Side-chain changes in a minibinder against the copper chaperone PCu(A)C

The target was PCu(A)C, a copper chaperone from Pseudomonadota, with the sequence: MKFPTPLVRFTRAALPALLLSAGLAQAQVVVTGQWVRATVAQQKSTGAFMQLKSPTAVKLVSVSSPAAGVAEVHEMAMDGSVMRMRPVPALEVPANKPVELKPGSYHVMLMDLKKPIQDGEVVPLTLVFEDAAKNRQTVQVTAQARSLNRAAAPASGAKDPHAGHGDHKH

The site lay across several strands and their adjoining loops. It included a methionine-rich surface (Met76, Met78, Met83, Met85, Met109 and Met111), the nonpolar residues Trp35, Phe49, Pro103 and Leu148, and polar residues such as Arg37, Gln43, Ser45 and Asp112.

The starting binder was a helical design of 66 residues: MSEFEVNSRLAKRALDDARRNPGDEDARDAIFVLFMSLQYLIDNGKPGYEDILRELNDLIRRYENQ

The two are predicted to dock like this:
Amino acid sequence: MKFPTPLVRFTRAALPALLLSAGLAQAQVVVTGQWVRATVAQQKSTGAFMQLKSPTAVKLVSVSSPAAGVAEVHEMAMDGSVMRMRPVPALEVPANKPVELKPGSYHVMLMDLKKPIQDGEVVPLTLVFEDAAKNRQTVQVTAQARSLNRAAAPASGAKDPHAGHGDHKH
Amino acid sequence: MSEFEVNSRLAKRALDDARRNPGDEDARDAIFVLFMSLQYLIDNGKPGYEDILRELNDLIRRYENQ
């Protein structure tokens, strides 16, 4: 039971309002494993990566971040012997099938970065999904920035904090 | 040091690391992310990375054949 003052308003009889709230959980896209590559050398772009899973078929139609002037979904794919990048205006997310955005495949390009993104920095991402009926769902997540290569690590401290054991860390 | 020199050194070191460490997932992912970043620079009016992109592409082709 809730507090004594109008517990009638917080009684179990108020559960009908909770049932209305339950509708909010039904079509949620789940975003997991999200991360951003930390930038180096004043680079004005980087990638964001993640896994998307949806209980219903949707399309990822928009990505944004306060860290970037422009964010787009791109695809890297071999065209014969040449790697190509191309924009994907709407990325299909089939019902109950994970979609991976990872280096070398689909990814989010963060472009026109406002400032360098440092290792360990938390980068907000806003993703908008659209179903076949044109209903939109907005998902907000945070992604942690990380360096992928010791030579690409920012600052001298990050470059060689593992100098004695960088390649041999167990 | 110019942006071009820094980016070129970075890419050359990443290429060397990936070649010396076949199967290293971090080294592999760095190659793809560098390709993305340098291609973006070219597309936005900063030429000169084409030879480096070719080296990155050649290594990516080897990854795709595994």
């Amino acid at each position: 039971m809730k507090f004594p003052t109008p517990l009638v308003r917080f009684t179990r009889a108020a559960l009908p309002a909770l049932l209305l709230s339950a509708g909010l959980a039904q079509a949620q896209v789940v975003v997991t494993g999200q991360w951003v590559r930390a930038t180096v050398a004043q680079q004005k772009s980087t990638g964001a990566f993640m896994q998307l899973k949806s209980p219903t078929a949707v399309k990822l139609v928009s990505v944004s971040s306060p860290a970037a002037g422009v964010a787009e979904v791109h695809e890297m794919a071999m065209d014969g012997s040449v790697m190509r990048m191309r924009p994907v205006p709407a990325l299909e997310v089939p019902a109950n099938k994970p979609v991976e955005l990872k280096p070398g495949s689909y990814h989010v390009m963060l472009m026109d970065l406002k400032k360098p993104i440092q290792d360990g920095e938390v980068v907000p991402l806003t993703l908008v999904f659209e179903d076949a009926a044109k209903n939109r769902q907005t998902v907000q997540v945070t992604a942690q920035a990380r360096s992928l290569n010791r030579a690409a690590a920012p600052a001298s401290g990050a470059k060689d904090p593992h100098a004695g054991h960088g390649d041999h860390k167990h | 040091m110019s942006e071009f020199e820094v980016n070129s050194r970075l890419a050359k070191r990443a290429l060397d690391d990936a070649r010396r460490n076949p199967g290293d997932e971090d080294a592999r992912d760095a190659i793809f992310v560098l390709f993305m970043s340098l291609q973006y620079l070219i597309d936005n009016g900063k030429p000169g990375y084409e030879d480096i992109l070719r080296e990155l592409n050649d290594l990516i082709r080897r990854y795709e054949n595994q």

Its second helix made most of the contacts. Nothing was measured in the laboratory: the structures were predicted, and each effect was judged by the prediction's interface score. Each binder mutant was made from the working design, meaning the best one so far, and compared with it.

The change p.Phe32Gly removed a ring on helix 2 that rested against target Met76, Pro103 and Gly104. The mutant was inferior by the score and was set aside. It could not be placed reliably on the target, but lost nonpolar contact and the poor helix-forming tendency of glycine were both plausible causes.

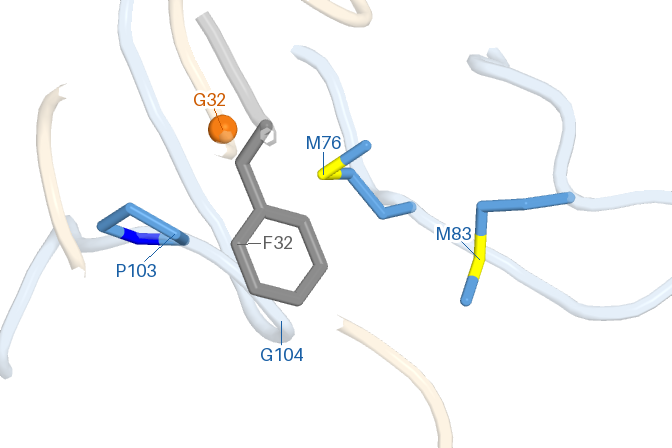
Binder change p.Phe32Gly, with the old side chain in gray, the new residue in orange, and target Met76, Met83, Pro103 and Gly104 in blue. Each close-up shows one of several predicted models, with close polar atoms joined by dashes; a bond that most other predictions lack is treated as absent in the text.

In p.Phe32Ser, a small polar side chain replaced the same ring beside target Met76, Pro103 and Gly104. This too scored as inferior, with no dependable model of the complex. The two results suggested that loss of the ring mattered, beyond any flexibility peculiar to glycine.

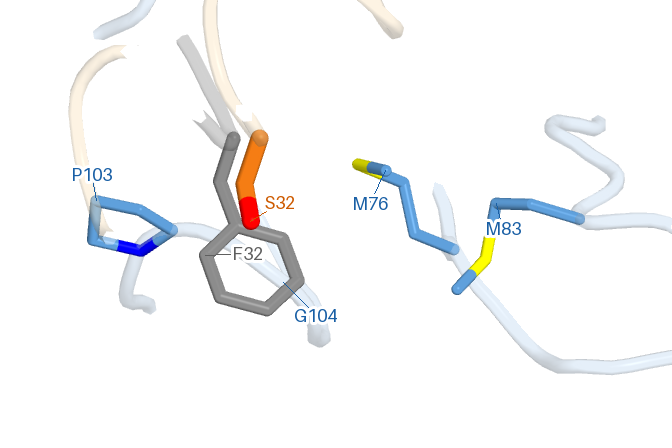
The change p.Phe32Ser beside target Met76, Met83, Pro103 and Gly104.

On helix 3, p.Asn57Phe replaced a residue that hydrogen-bonded to the backbone of target Ser81 and Met83. By the score, the mutant was far inferior. Its placement was uncertain. A phenyl ring cannot reproduce the hydrogen bonds of an amide, and it may also have been too bulky so close to the target backbone.

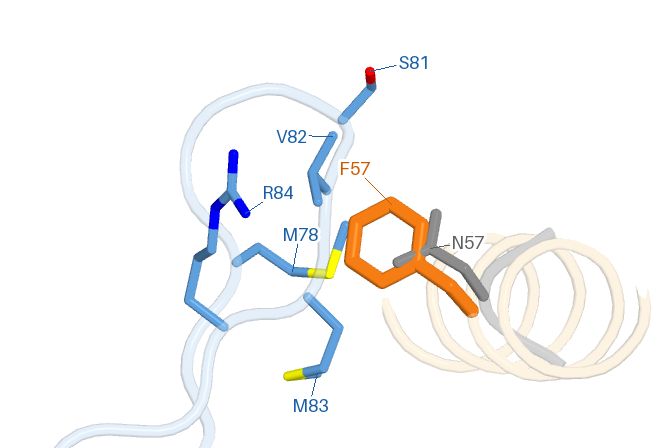
The p.Asn57Phe mutant laid onto the working design's pose, near target Ser81, Val82 and Met83.

Binder Tyr40, altered in p.Tyr40Trp, lay against target Lys44, Ser45, Met109 and Met111 and hydrogen-bonded to Asp112. The score was essentially unchanged, and tyrosine was retained. Tryptophan kept the contacts with target Ser45 and both methionines but lost the others, while the binder shifted and its Leu34 met target Leu148. These gains and losses may have offset each other.

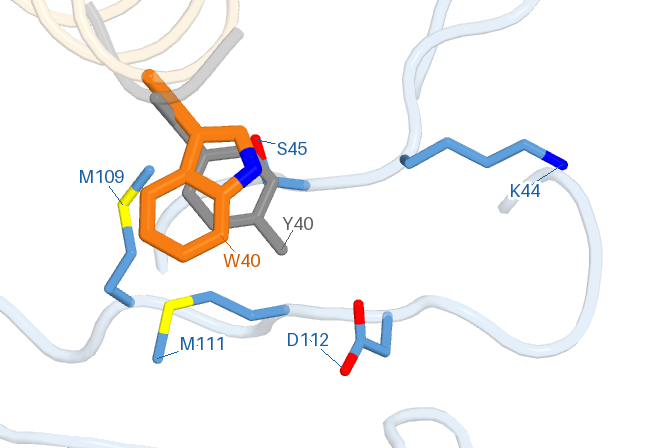
The change p.Tyr40Trp among target Lys44, Ser45, Met109, Met111 and Asp112.

The change p.Ala30Leu enlarged a helix 2 side chain that sat against target Leu148. It proved far inferior by the score and gave no trustworthy complex. The helix probably approached the target too closely here to accommodate leucine.

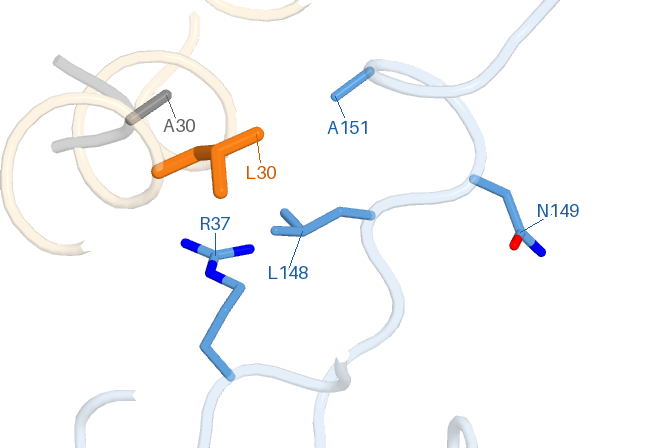
The change p.Ala30Leu near target Arg37, Leu148, Asn149 and Ala151.

The double mutant p.Phe32Val/p.Phe35Tyr altered two rings that shared target Met76, the first also reaching target Pro103 and Gly104 and the second target Met83. The score rated it inferior, and its contacts could not be assigned. Loss of the ring at position 32 could have sufficed, so the effect of the added hydroxyl at position 35 remained unknown.

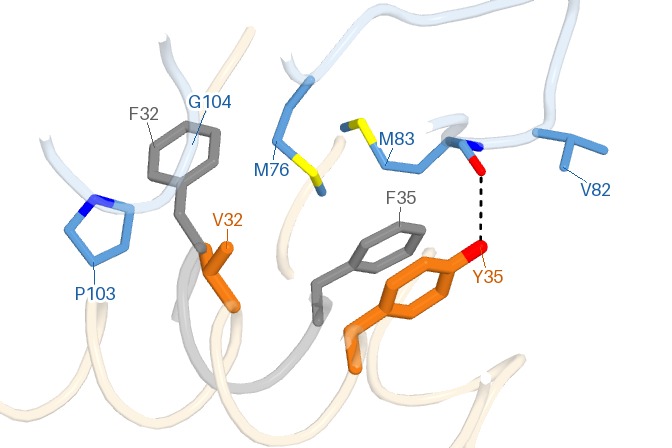
The changes p.Phe32Val/p.Phe35Tyr with target Met76, Val82, Met83, Pro103 and Gly104.

In p.Asp26Thr/p.Asn57Leu, the original aspartate only grazed target Leu148, whereas the asparagine bonded to the backbone of target Ser81 and Met83. This mutant was far inferior by the score and had no well-defined placement. The changes were not separated, but the result fitted the idea that a nonpolar side chain could not stand in for binder Asn57.

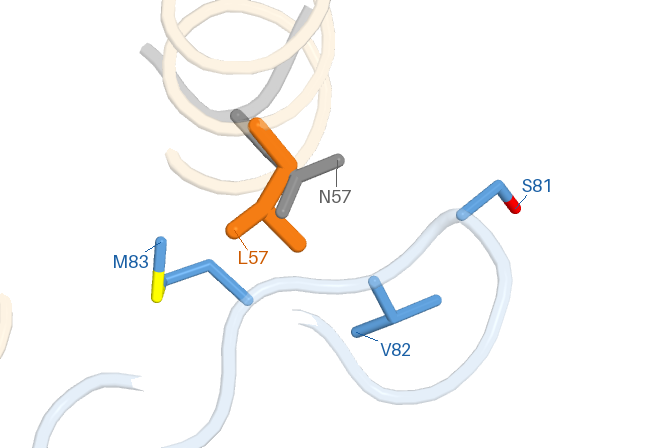
The change p.Asn57Leu, with the mutant laid onto the working design's pose, beside target Ser81, Val82 and Met83.

The mutant p.Glu3Ser/p.Phe35Leu shortened a helix 1 residue in faint contact with target Gln42 and replaced the ring lying on target Met76 and Met83. It scored as inferior, without a reliable structure. Leucine may have covered the methionines less well, although a contribution from position 3 could not be excluded.

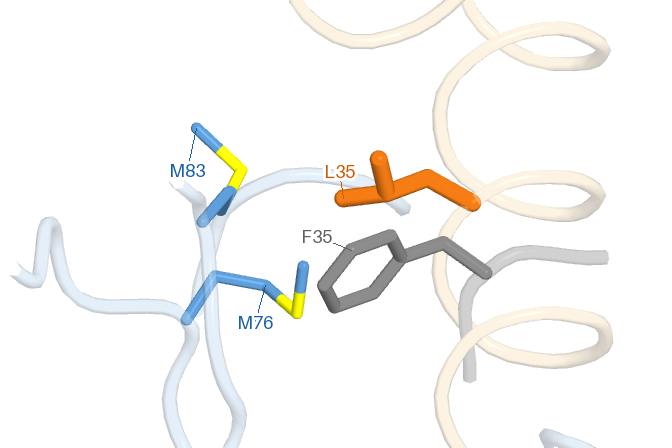
The change p.Phe35Leu next to target Met76 and Met83.

With p.Met36Val/p.Gln39Ile, helix 2 exchanged a methionine nestled among target Met76, Met85, His107 and Met109, and a glutamine that brushed target Met85. The result was inferior by the score, and the binder's position was uncertain. Valine lacks the reach of methionine, and two beta-branched residues might also have destabilized the helix.

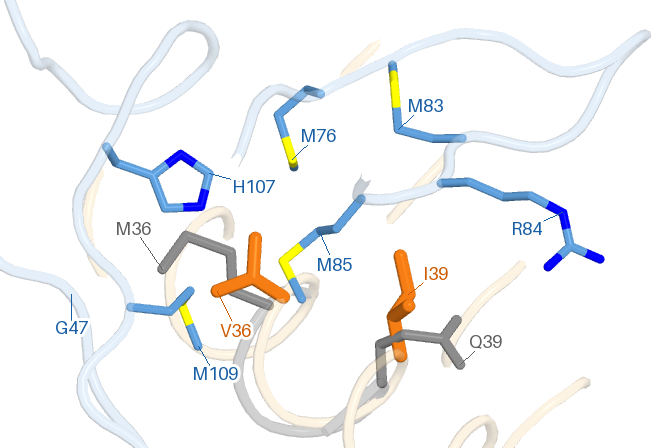
The changes p.Met36Val/p.Gln39Ile facing target Met76, Met85, His107 and Met109.

In p.Phe32Met/p.Glu64Asp, a flexible chain replaced the ring on target Met76, Pro103 and Gly104, and a helix 3 glutamate lying against target Met78 was shortened. The pair scored as inferior and left the interface unresolved. Nonpolar character alone may have been insufficient at position 32, though either change could have been responsible.

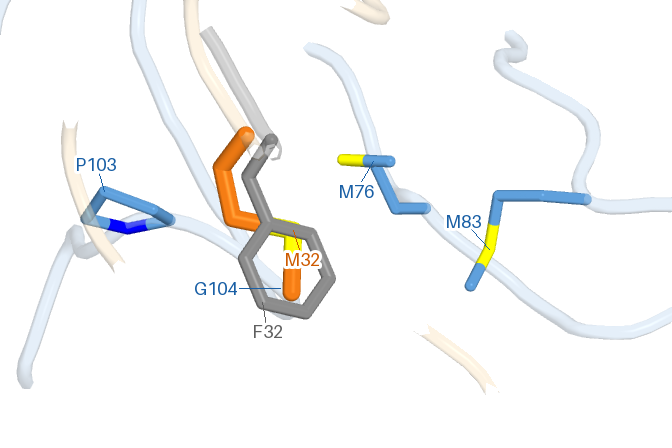
The change p.Phe32Met with target Met76, Met83, Pro103 and Gly104.

The single change p.Met36Arg put a charged side chain in place of the methionine that contacted target Met76, Met85, His107 and Met109. The score rated it far inferior. No credible arrangement emerged, probably because arginine, though long and flexible, would have had to bury its charge in largely nonpolar surroundings.

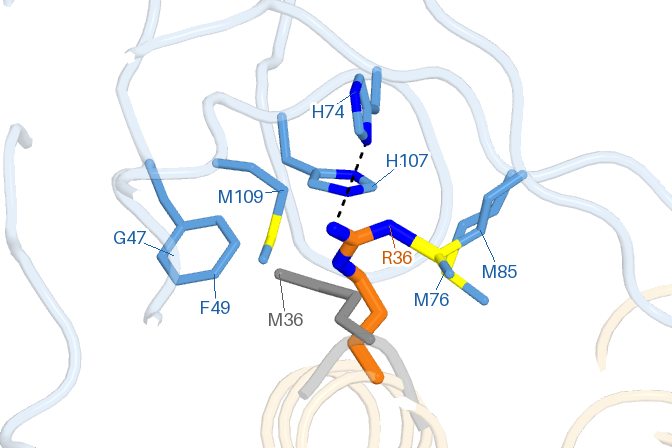
The change p.Met36Arg among target Phe49, His74, Met76, Met85, His107 and Met109.

Binder Val33, lengthened in p.Val33Met, sat against target Arg37, Phe49 and Pro103. The mutant was inferior by the score and could not be positioned with confidence. This spot perhaps suited a compact, branched side chain better than a long one.

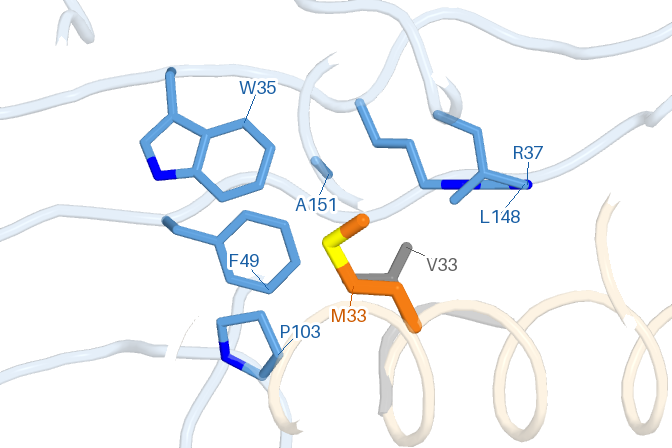
The change p.Val33Met near target Trp35, Arg37, Phe49 and Pro103.

The change p.Glu3Asp trimmed the acidic residue that skimmed target Gln42. Mutant and working design were comparable by the score, so glutamate stayed. Aspartate made the same marginal contact, as might be expected at the edge of an interface.

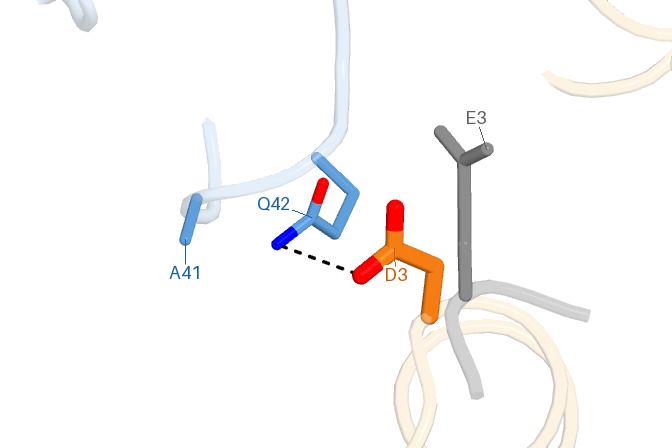
The change p.Glu3Asp beside target Ala41 and Gln42.

The mutant p.Val33Ile/p.Ser37Asn enlarged two helix 2 residues, the valine on target Arg37, Phe49 and Pro103 and a serine that scarcely reached target Gln43 and Ser45. It was superior by the score and became the working design. Isoleucine kept the valine's contacts and added target Trp35 and Leu148, while asparagine lay against target Gln43 and hydrogen-bonded to Ser45. Either fuller packing or the new bond could have explained the gain.

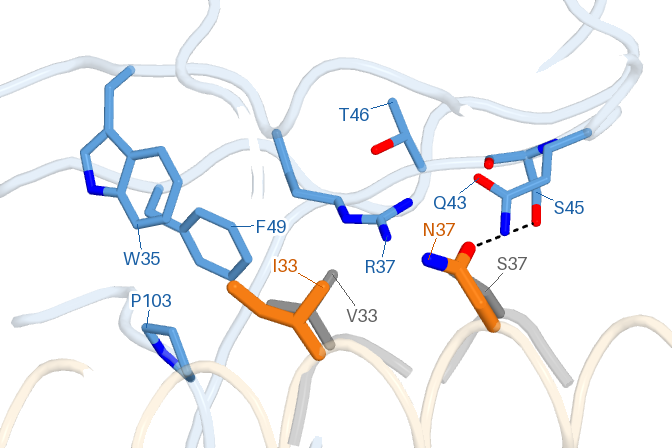
The changes p.Val33Ile/p.Ser37Asn with target Trp35, Arg37, Gln43, Ser45, Phe49 and Pro103.

In p.Asp29Phe, a ring replaced a helix 2 aspartate resting on target Pro103. This mutant was far inferior by the score, with no dependable placement. The ring may have crowded the target loop, although the aspartate's contact did not by itself explain so large an effect.

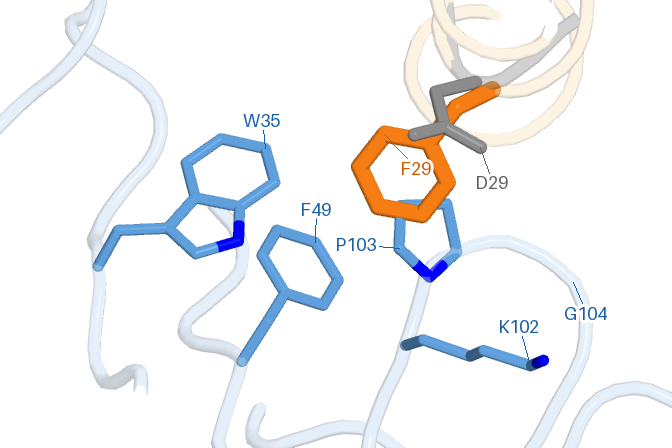
The p.Asp29Phe mutant laid onto the working design's pose, near target Trp35, Phe49, Lys102, Pro103 and Gly104.

The change p.Phe32Tyr added a hydroxyl to the ring against target Met76, Pro103 and Gly104. The score rated it far superior, and it was carried forward. Tyrosine touched the same residues, consistent with a preference for an aromatic ring here, but the contacts did not explain its advantage over phenylalanine.

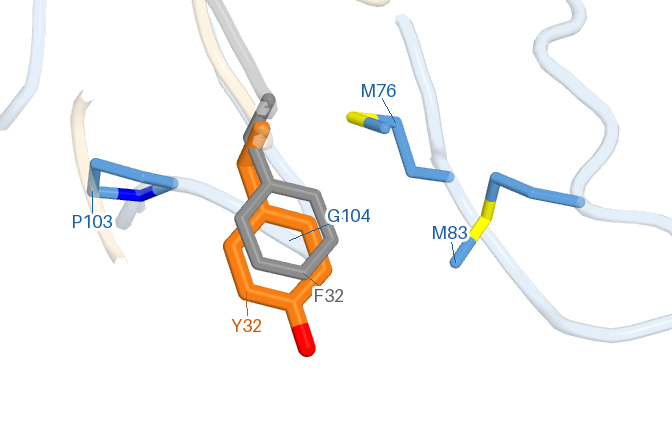
The change p.Phe32Tyr against target Met76, Met83, Pro103 and Gly104.

The reversion p.Ile33Val shortened the isoleucine, which in this working design contacted target Arg37, Phe49 and Pro103. The score hardly moved, and isoleucine was kept. Valine reached the same partners. This hinted that binder Asn37 had supplied the gain in p.Val33Ile/p.Ser37Asn, although the comparison now included binder Tyr32.

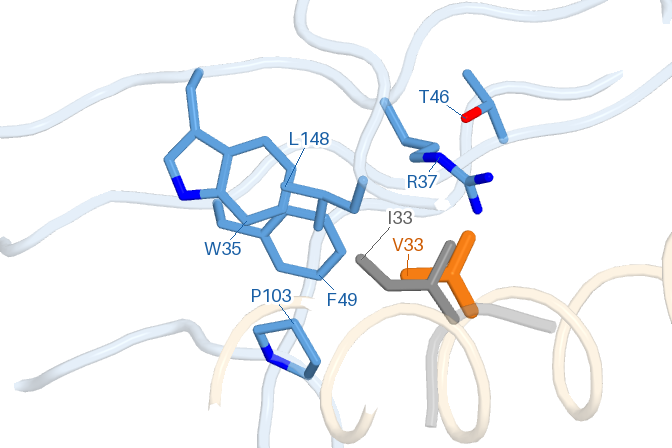
The change p.Ile33Val near target Trp35, Arg37, Phe49 and Pro103.

With p.Leu34Glu, an acidic residue replaced a helix 2 leucine that only brushed target Gln43. Superior by the score, this mutant became the working design. The glutamate formed a salt bridge with target Arg37, and binder Ala30 and Ile33 regained contact with target Leu148 and Trp35, respectively. The charge pair probably helped seat the helix.

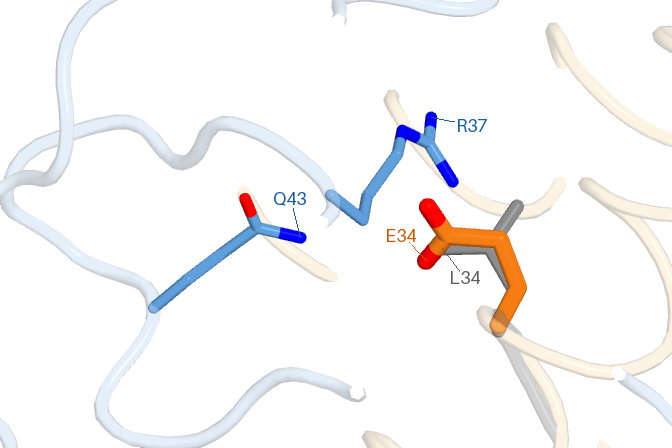
The change p.Leu34Glu with target Arg37 and Gln43.

The change p.Glu34Trp put a large aromatic side chain in place of the glutamate paired with target Arg37. It was far inferior by the score and was not kept. Tryptophan lay on target Val40 and Gln43, and the salt bridge was gone. Binder Leu10 moved from target Gln43 to Val40, binder Asn7 lost its hydrogen bond to the target Gln42 backbone, and binder Ile33 left target Trp35. The new packing apparently could not compensate for these losses.

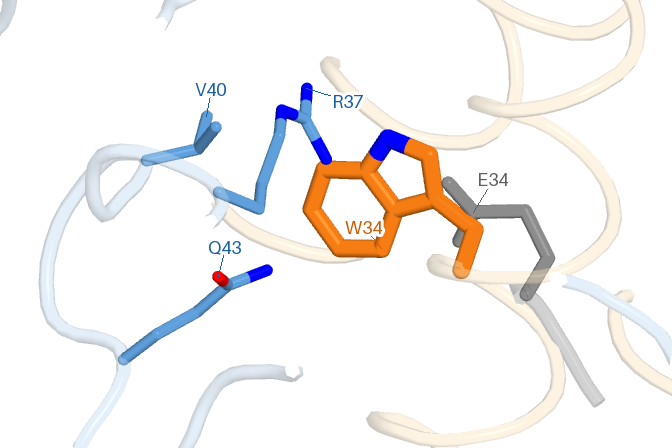
The change p.Glu34Trp with target Arg37, Val40 and Gln43.

The best design overall carried p.Phe32Tyr/p.Val33Ile/p.Leu34Glu/p.Ser37Asn. It was far superior to the start by the score, and its interface was predicted with confidence. Its sequence was: MSEFEVNSRLAKRALDDARRNPGDEDARDAIYIEFMNLQYLIDNGKPGYEDILRELNDLIRRYENQ

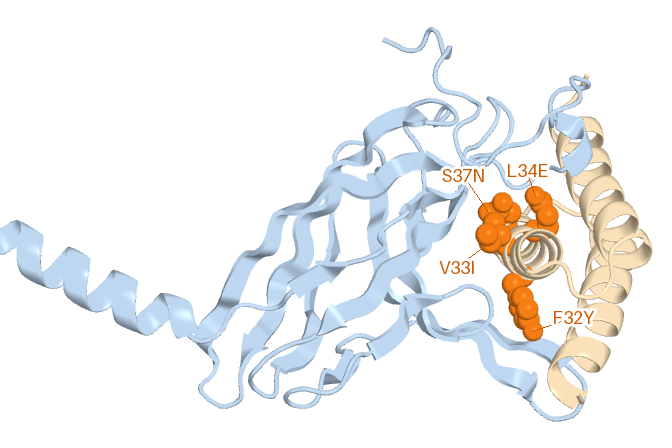
The whole final complex, with the target in pale blue, the binder in pale orange, and side chains that differ from the start as orange spheres.

The predictions favored a binder whose second helix laid nonpolar side chains across the target's methionines. They preferred an aromatic ring at binder position 32, tyrosine above all, against target Met76, Pro103 and Gly104, and methionine at position 36 among target Met76, Met85, His107 and Met109. Position 33 accepted valine or isoleucine, and position 40 tyrosine or tryptophan. Binder Phe35 covered target Met76 and Met83 but was never varied alone.

Around this core, the predictions favored matched polar partners: binder Glu34 for target Arg37, binder Asn57 for the backbone of target Ser81 and Met83, and probably binder Asn37 for target Ser45. The final model also paired binder Asp24 and Asp26 with target Arg150 and Arg146, respectively, though neither salt bridge was tested in isolation. The changes to avoid, by these predictions, were loss of the ring at binder position 32, bulky nonpolar residues at 29, 30 or 57, methionine at 33, tryptophan at 34 and arginine at 36.